An aspartate on one strand of the target, a cupin domain-containing protein from Paenibacillus, sits in a nest of hydrogen bonds offered by the starting nanobody. Structures and outcomes here are computed rather than measured, each effect resting on how a structure prediction model rates the interface.

Target sequence: MSLACLNHLQPAVSGAGLEGTLFIAQDVNLYLSRLEKGQQLDYPQQEERRTHIYVVSGHVEVTCQDGNFQLGPGDAARIHKSCHLKLQATGNEDVSELVLADLS

Starting nanobody: QVQLQESGGGLVQAGESLRLSCAASGGTISNYAMGWFRQAPGKEREFVASITRSGYPFYAMDFVKGRFTISRDNSKNTLYLQMNSLKPEDTAVYYCAAADAGVAFLYDDDYIYWGQGTQVTVSS

This is the structural model for those sequences.
């Protein structure tokens, strides 16, 4: 288990093993995370940015002012509004894995 | 290319129920997040509900208040919207839509494929 992304959003280089999201944006910050059960991360989305969250494994709830999005493996969400995002591991798995892409 | 066709609309009295169906052809819905939108005359199209590829629903809170249920049956390649306790303000054309694989959306510009719509009219 890599401690670099355990319970935080670890910045990754472009094309670091997650397909699809990097090809569609030139201005992107890509993060990886492994969340232990029940752990939560915060991401303050900037104005004029979009956030794409993809769940690789496990279950993640994404909260913003528009509501809560429950995501399972292979699910994604796009958040177009500036808001403070909260990401929480919500399944029974020991660890949930996700990618967060912050795009223009 | 996925093609979507809604059915099940009609004229009903307030308090009654309708079940909308959205049949897909030309591709399978199993790889798509799916959604329902509606548009009343003279108004902008608005989000009603969505369901992720894995089956997690999300509902517009302000006007559906637990009256509507989105579901999907990937084996029948069909999306559903069960609408209970209908009110005159639910009168609209209802559209089903499909988004990129694995993406759950609130926003209509994130949906790629759209049906032609089915009219729901609720009389008082």

Numbering is sequential along each chain, with no antibody scheme, and residues are the binder's unless assigned to the target. The aspartate is target D75, held by T52 and S54 of CDR2, while Y56 and F58 cover the neighbouring strand. CDR3 pairs its backbone with target A76 and spreads over target D66, F69, R78 and H80.

## Variant 1: S54T, Y56T, F58K, V103A

S54 hydrogen-bonds to target D75 and the P73 backbone, Y56 to target H59. F58 lies over target G67 to F69, and V103 against target R78. The variant is a far poorer predicted binder than the start and has no reliable pose. Losing both CDR2 rings may contribute, but the substitutions cannot be separated.

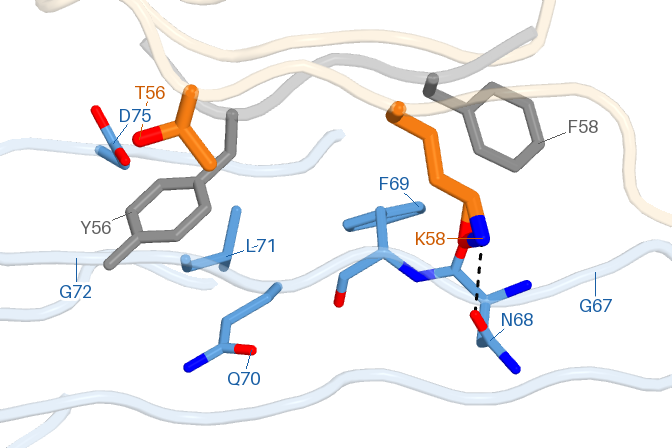
F58K and Y56T beside target G67 to G72, with old side chains gray, new ones orange and target residues blue. Only one of the repeated predictions is pictured each time, with dashes for its possible hydrogen bonds; the text follows the consensus of the predictions, so the two can differ.

## Variant 2: S54K, Y56F, L106V, Y107F

These substitutions replace the hydroxyl-bearing residues that bond to target D75, H59 and D66, and shorten L106, which rests on target D66 and F69. In silico, the variant greatly underperforms the start. The model cannot place it with confidence, so blaming lost hydrogen bonds is only an inference.

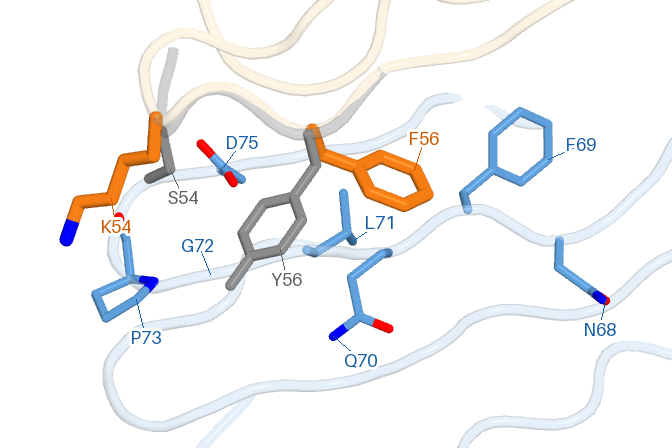
Y56F and S54K near target Q70, P73 and D75, overlaid on the starting pose.

## Variant 3: S54K, V103N, A104P, F105N

S54 faces target D75, V103 and F105 lean on target R78, and the A104 backbone pairs with target A76. Binding is predicted to be much weaker than at the start, and no dependable pose emerges. Proline lacks an amide hydrogen and could disturb backbone pairing, though any of the other changes might be responsible.

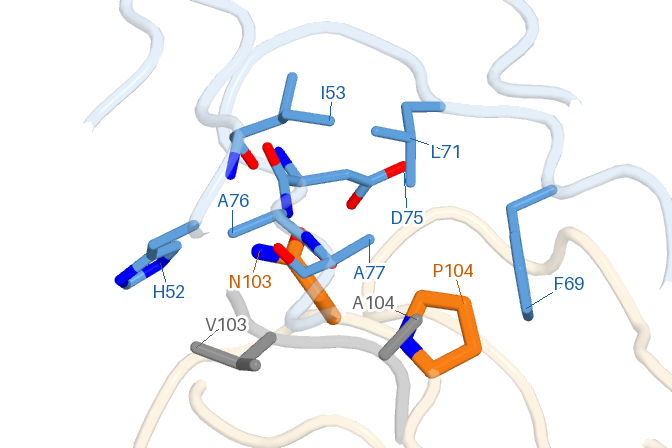
V103N and A104P near target F69, A76 and A77, overlaid on the starting pose.

## Variant 4: T52V, S54G

Both original residues hydrogen-bond to target D75. This pair makes a much poorer predicted binder than the start, with its placement unresolved. Valine keeps threonine's shape without the hydroxyl, and glycine has no side chain, which suggests that the carboxylate needs donors here. Glycine may also loosen the loop.

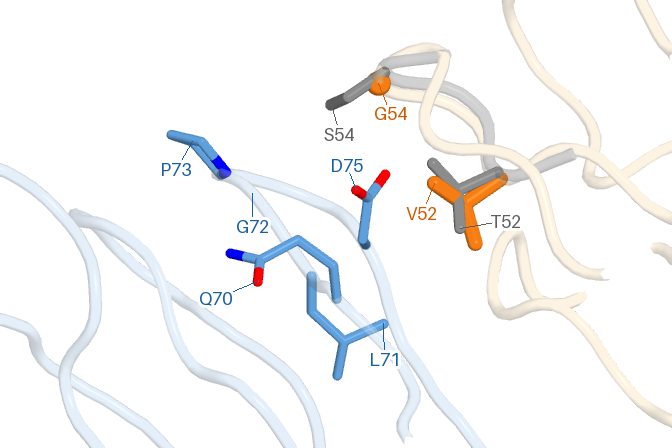
S54G and T52V near target P73 and D75, overlaid on the starting pose.

## Variant 5: V103S, Y107I

V103 touches target R78, while Y107 hydrogen-bonds to target D66 and rests against target H80. The variant underperforms the start in silico. S103 gains a hydrogen bond to target R78 and I107 still meets target H80, but the bond to target D66 disappears, as does the one from D110 to target H80. In this loop arrangement, the losses probably outweigh the gain.

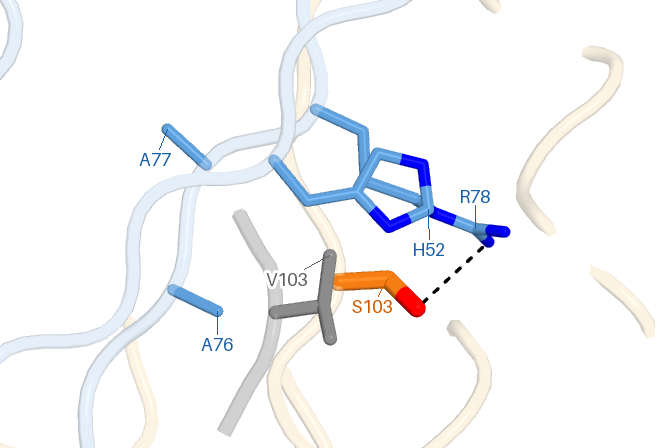
V103S beside target A76, A77 and R78.

## Variant 6: F58Q, D100E, F105Y, L106V

F58 and L106 both contact target F69, F105 lies on target R78, and D100 has no consistent partner. The variant is predicted to bind more weakly than the start. Its pose is uncertain, leaving thinner hydrophobic cover over target F69 as just one possible explanation.

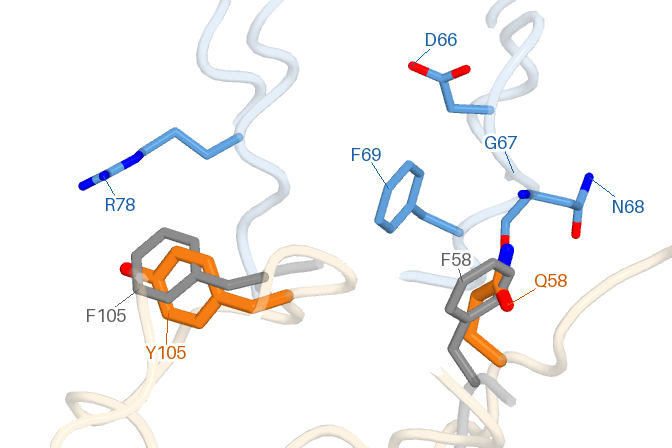
F58Q and F105Y with target D66 to F69 and R78.

## Variant 7: T52V, S54D, F58M, A104S

T52 and S54 hold target D75, F58 covers target G67 to F69, and A104 pairs with the target A76 backbone. The result is a far poorer predicted binder than the start. There is no trustworthy pose to inspect, but removing donors and placing a negative charge beside target D75 is likely to be unfavorable.

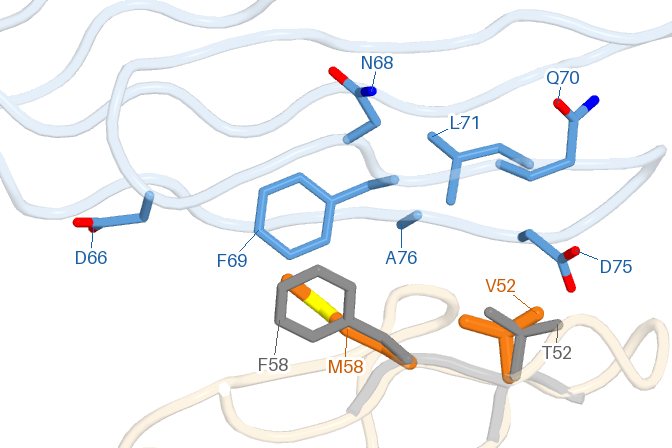
F58M and T52V near target N68, F69 and D75, overlaid on the starting pose.

## Variant 8: D100E, G102V, F105G, Y107N

D100 makes no lasting contact, G102 pairs with the target A76 backbone, F105 touches target R78, and Y107 spans target D66 and H80. This variant outperforms the start in silico and becomes the running best, carrying all four substitutions forward.

The pose shifts. V102 pairs with the backbone of target A76 and R78 and presses on target A77, while the G105 backbone bonds to target D66. E100 only grazes target A76 and R78, and N107 target H80. A101 settles onto target A76 and A77, and A104 onto target F69. Valine favors extended backbone and may help CDR3 lie along the target strand, though no substitution can be credited alone.

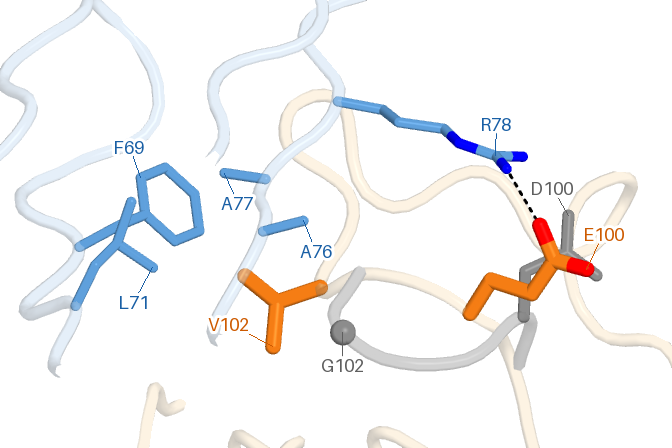
G102V and D100E beside target A76 to R78, with the old binder superposed on the new pose.

## Variant 9: S54V, Y56N, A101G, V102I

S54 and Y56 bond to target D75 and H59 respectively, while A101 and V102 lie along target A76 to R78. Against the running best, predicted binding is much weaker. No convincing pose is found, perhaps because both loops' footholds are disturbed at once.

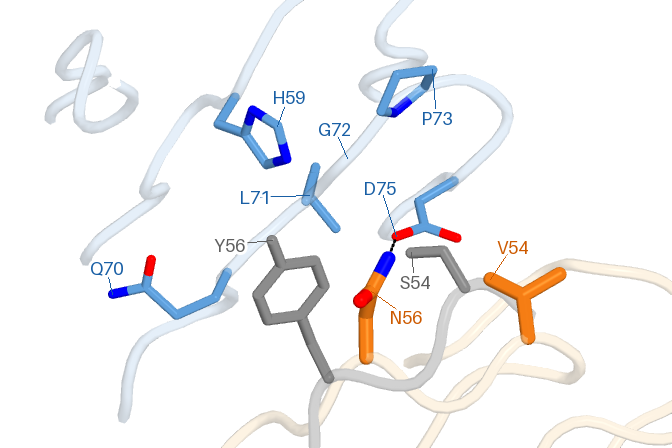
Y56N and S54V with target H59, Q70 to P73 and D75.

## Variant 10: R53K, A104Y

R53 rests on target G74. A104 touches target F69 and I79 and pairs with the target R78 backbone. The variant is predicted to bind more tightly, and both substitutions enter the running best.

K53 hydrogen-bonds to the target G74 backbone and, through its own backbone, to target D75. Y104 fits among target C64, G67, F69, I79 and K81, bonds to the backbone of target C64 and G67, and extends the main-chain pairing to target H80. A ring with a polar tip seems well suited to this hydrophobic recess edged with backbone, although K53 may share the credit.

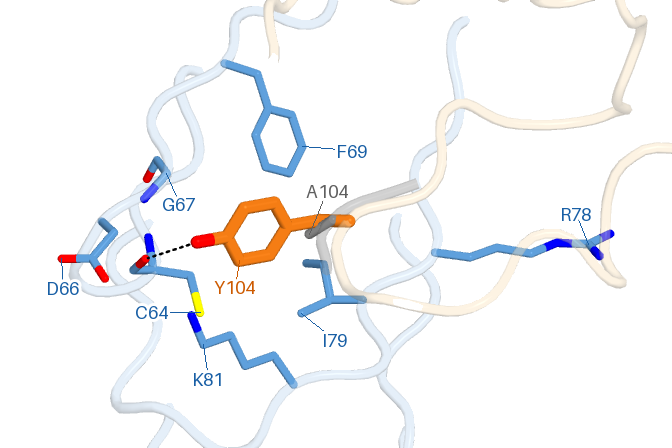
A104Y among target C64, G67, F69, I79 and K81.

## Variant 11: S54T, E100D, Y104K, D110E

S54 bonds to target D75, E100 and D110 form salt bridges with target R78, and Y104 fills the recess. In silico, the variant underperforms the running best by a wide margin. T54, D100 and E110 keep those partners, and E110 adds a salt bridge to target R50. K104, however, loses the hydrogen bonds to target C64, G67 and H80, making it the likeliest cause.

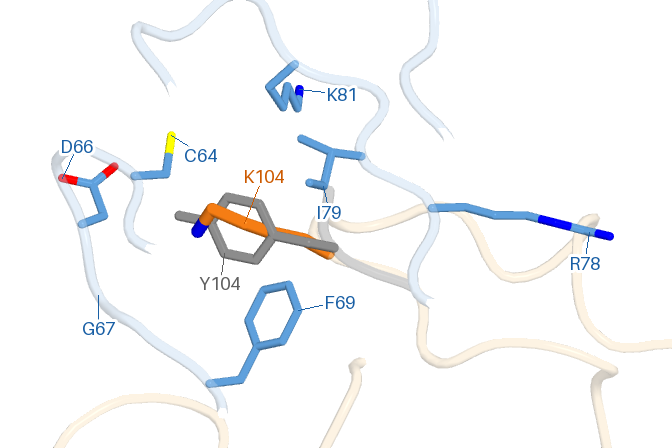
Y104K among target C64, G67, F69 and I79.

## Variant 12: Y56N, Y104R

Y56 bonds to target H59 and lies along target Q70 to G72, while Y104 reaches the backbone of target C64 and G67. Replacing both gives a much poorer predicted binder than the running best. N56 still touches target Q70 and now bonds to target D75. R104 keeps the main-chain pairing and forms a salt bridge with target D66. These new polar contacts apparently cannot replace the tyrosines' fit and hydrogen bonds.

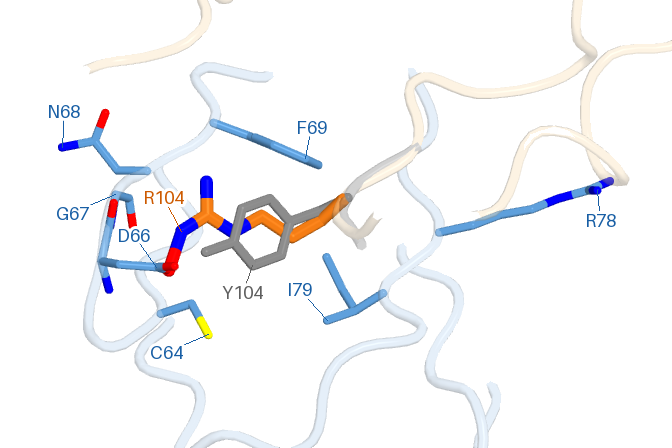
Y104R among target D66, G67, F69 and I79.

## Variant 13: N107F, D110L

N107 sits against target H80, and D110 has a salt bridge to target R78 and a hydrogen bond to target H80. The variant is predicted to bind more weakly than the running best. F107 finds no stable partner, and L110 touches the same residues as before without the polar bonds. This patch probably prefers a complementary charge to hydrophobic bulk.

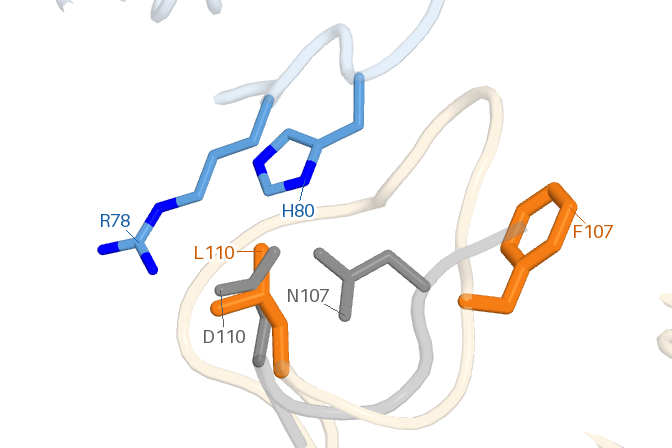
D110L and N107F beside target R78 and H80.

## Variant 14: N107Q, D110Y

The same positions change, N107 beside target H80 and D110 linking target R78 and H80. This pair underperforms the running best in silico. Q107 keeps its contact, and Y110 lies on target R78 and H80 and hydrogen-bonds to target R50. But neither position 110 nor E100 now forms a salt bridge with target R78, and Y104 slips off target G67. Lost charge pairing is again a plausible reason.

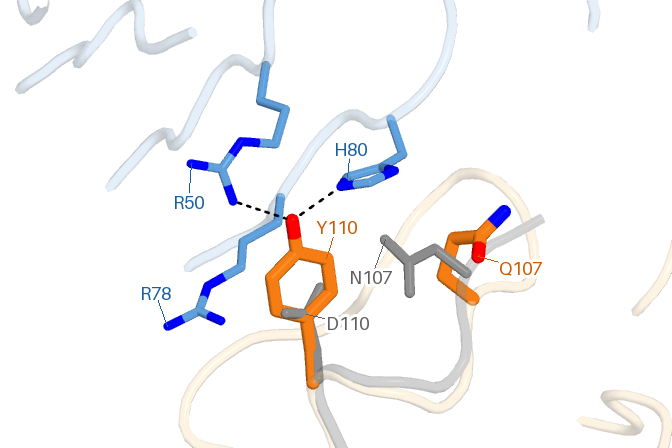
D110Y and N107Q with target R50, R78 and H80.

## Variant 15: A101Q, Y104E

A101 lies close against target A76 to R78, and Y104 occupies the recess by target F69 and I79. Predicted binding is far weaker than for the running best. Q101 gains a hydrogen bond to target R78, but E104 retains only packing against target F69 and I79. K53, Y56 and E100 also lose interactions, with target G74, G72 and R78 respectively. A carboxylate probably suits the recess poorly, particularly near target D66, though the larger Q101 may contribute.

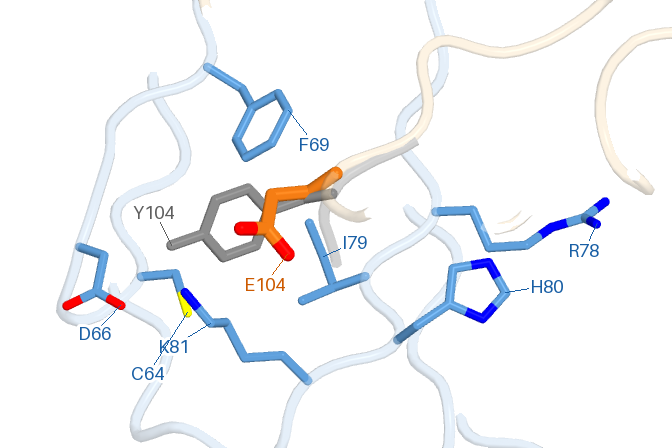
Y104E among target D66, F69, I79 and K81.

## Variant 16: Y56R, F58L, Y104G, D110N

Y56 and F58 cover target G67 to G72, Y104 fills the recess, and D110 pairs with target R78. The variant is a far poorer predicted binder than the running best and cannot be placed reliably. Removing so much aromatic surface along with a charge presumably leaves too little to hold the interface.

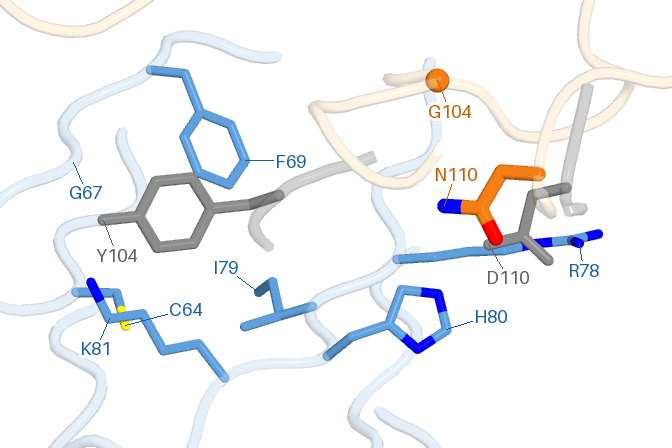
Y104G and D110N near target F69 and R78 to K81, overlaid on the running best's pose.

## What the target favors

The best design overall is variant 10, carrying R53K, D100E, G102V, A104Y, F105G and Y107N. It is a far better predicted binder than the start, although its interface is modelled with only moderate confidence.

Final nanobody: QVQLQESGGGLVQAGESLRLSCAASGGTISNYAMGWFRQAPGKEREFVASITKSGYPFYAMDFVKGRFTISRDNSKNTLYLQMNSLKPEDTAVYYCAAAEAVVYGLNDDDYIYWGQGTQVTVSS

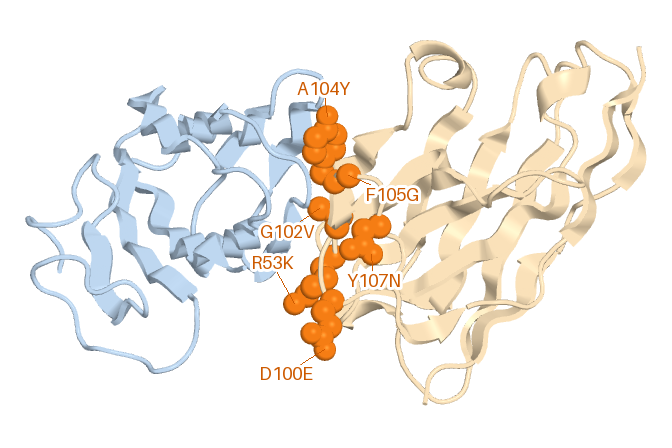
The final complex, with the target pale blue, the binder pale orange and side chains that differ from the start as orange spheres.

In CDR2, the predictions favor small hydroxyl side chains at 52 and 54 for target D75, with K53 reaching the adjacent backbone. They also favor aromatic rings at 56 and 58, covering target H59 and G67 to G72.

In CDR3, they favor a backbone paired along target A76 to H80, with compact A101 and β-branched V102. Tyrosine at 104 supplies both packing against target F69 and I79 and hydrogen bonds to the backbone beyond. Acidic residues at 100 and 110 complement target R78.

The changes to avoid are stripping donors from around target D75, trading away the CDR2 rings, putting a charge or glycine at 104, and neutralizing 110. Every variant combines substitutions, so each of these preferences is an inference from changes made together.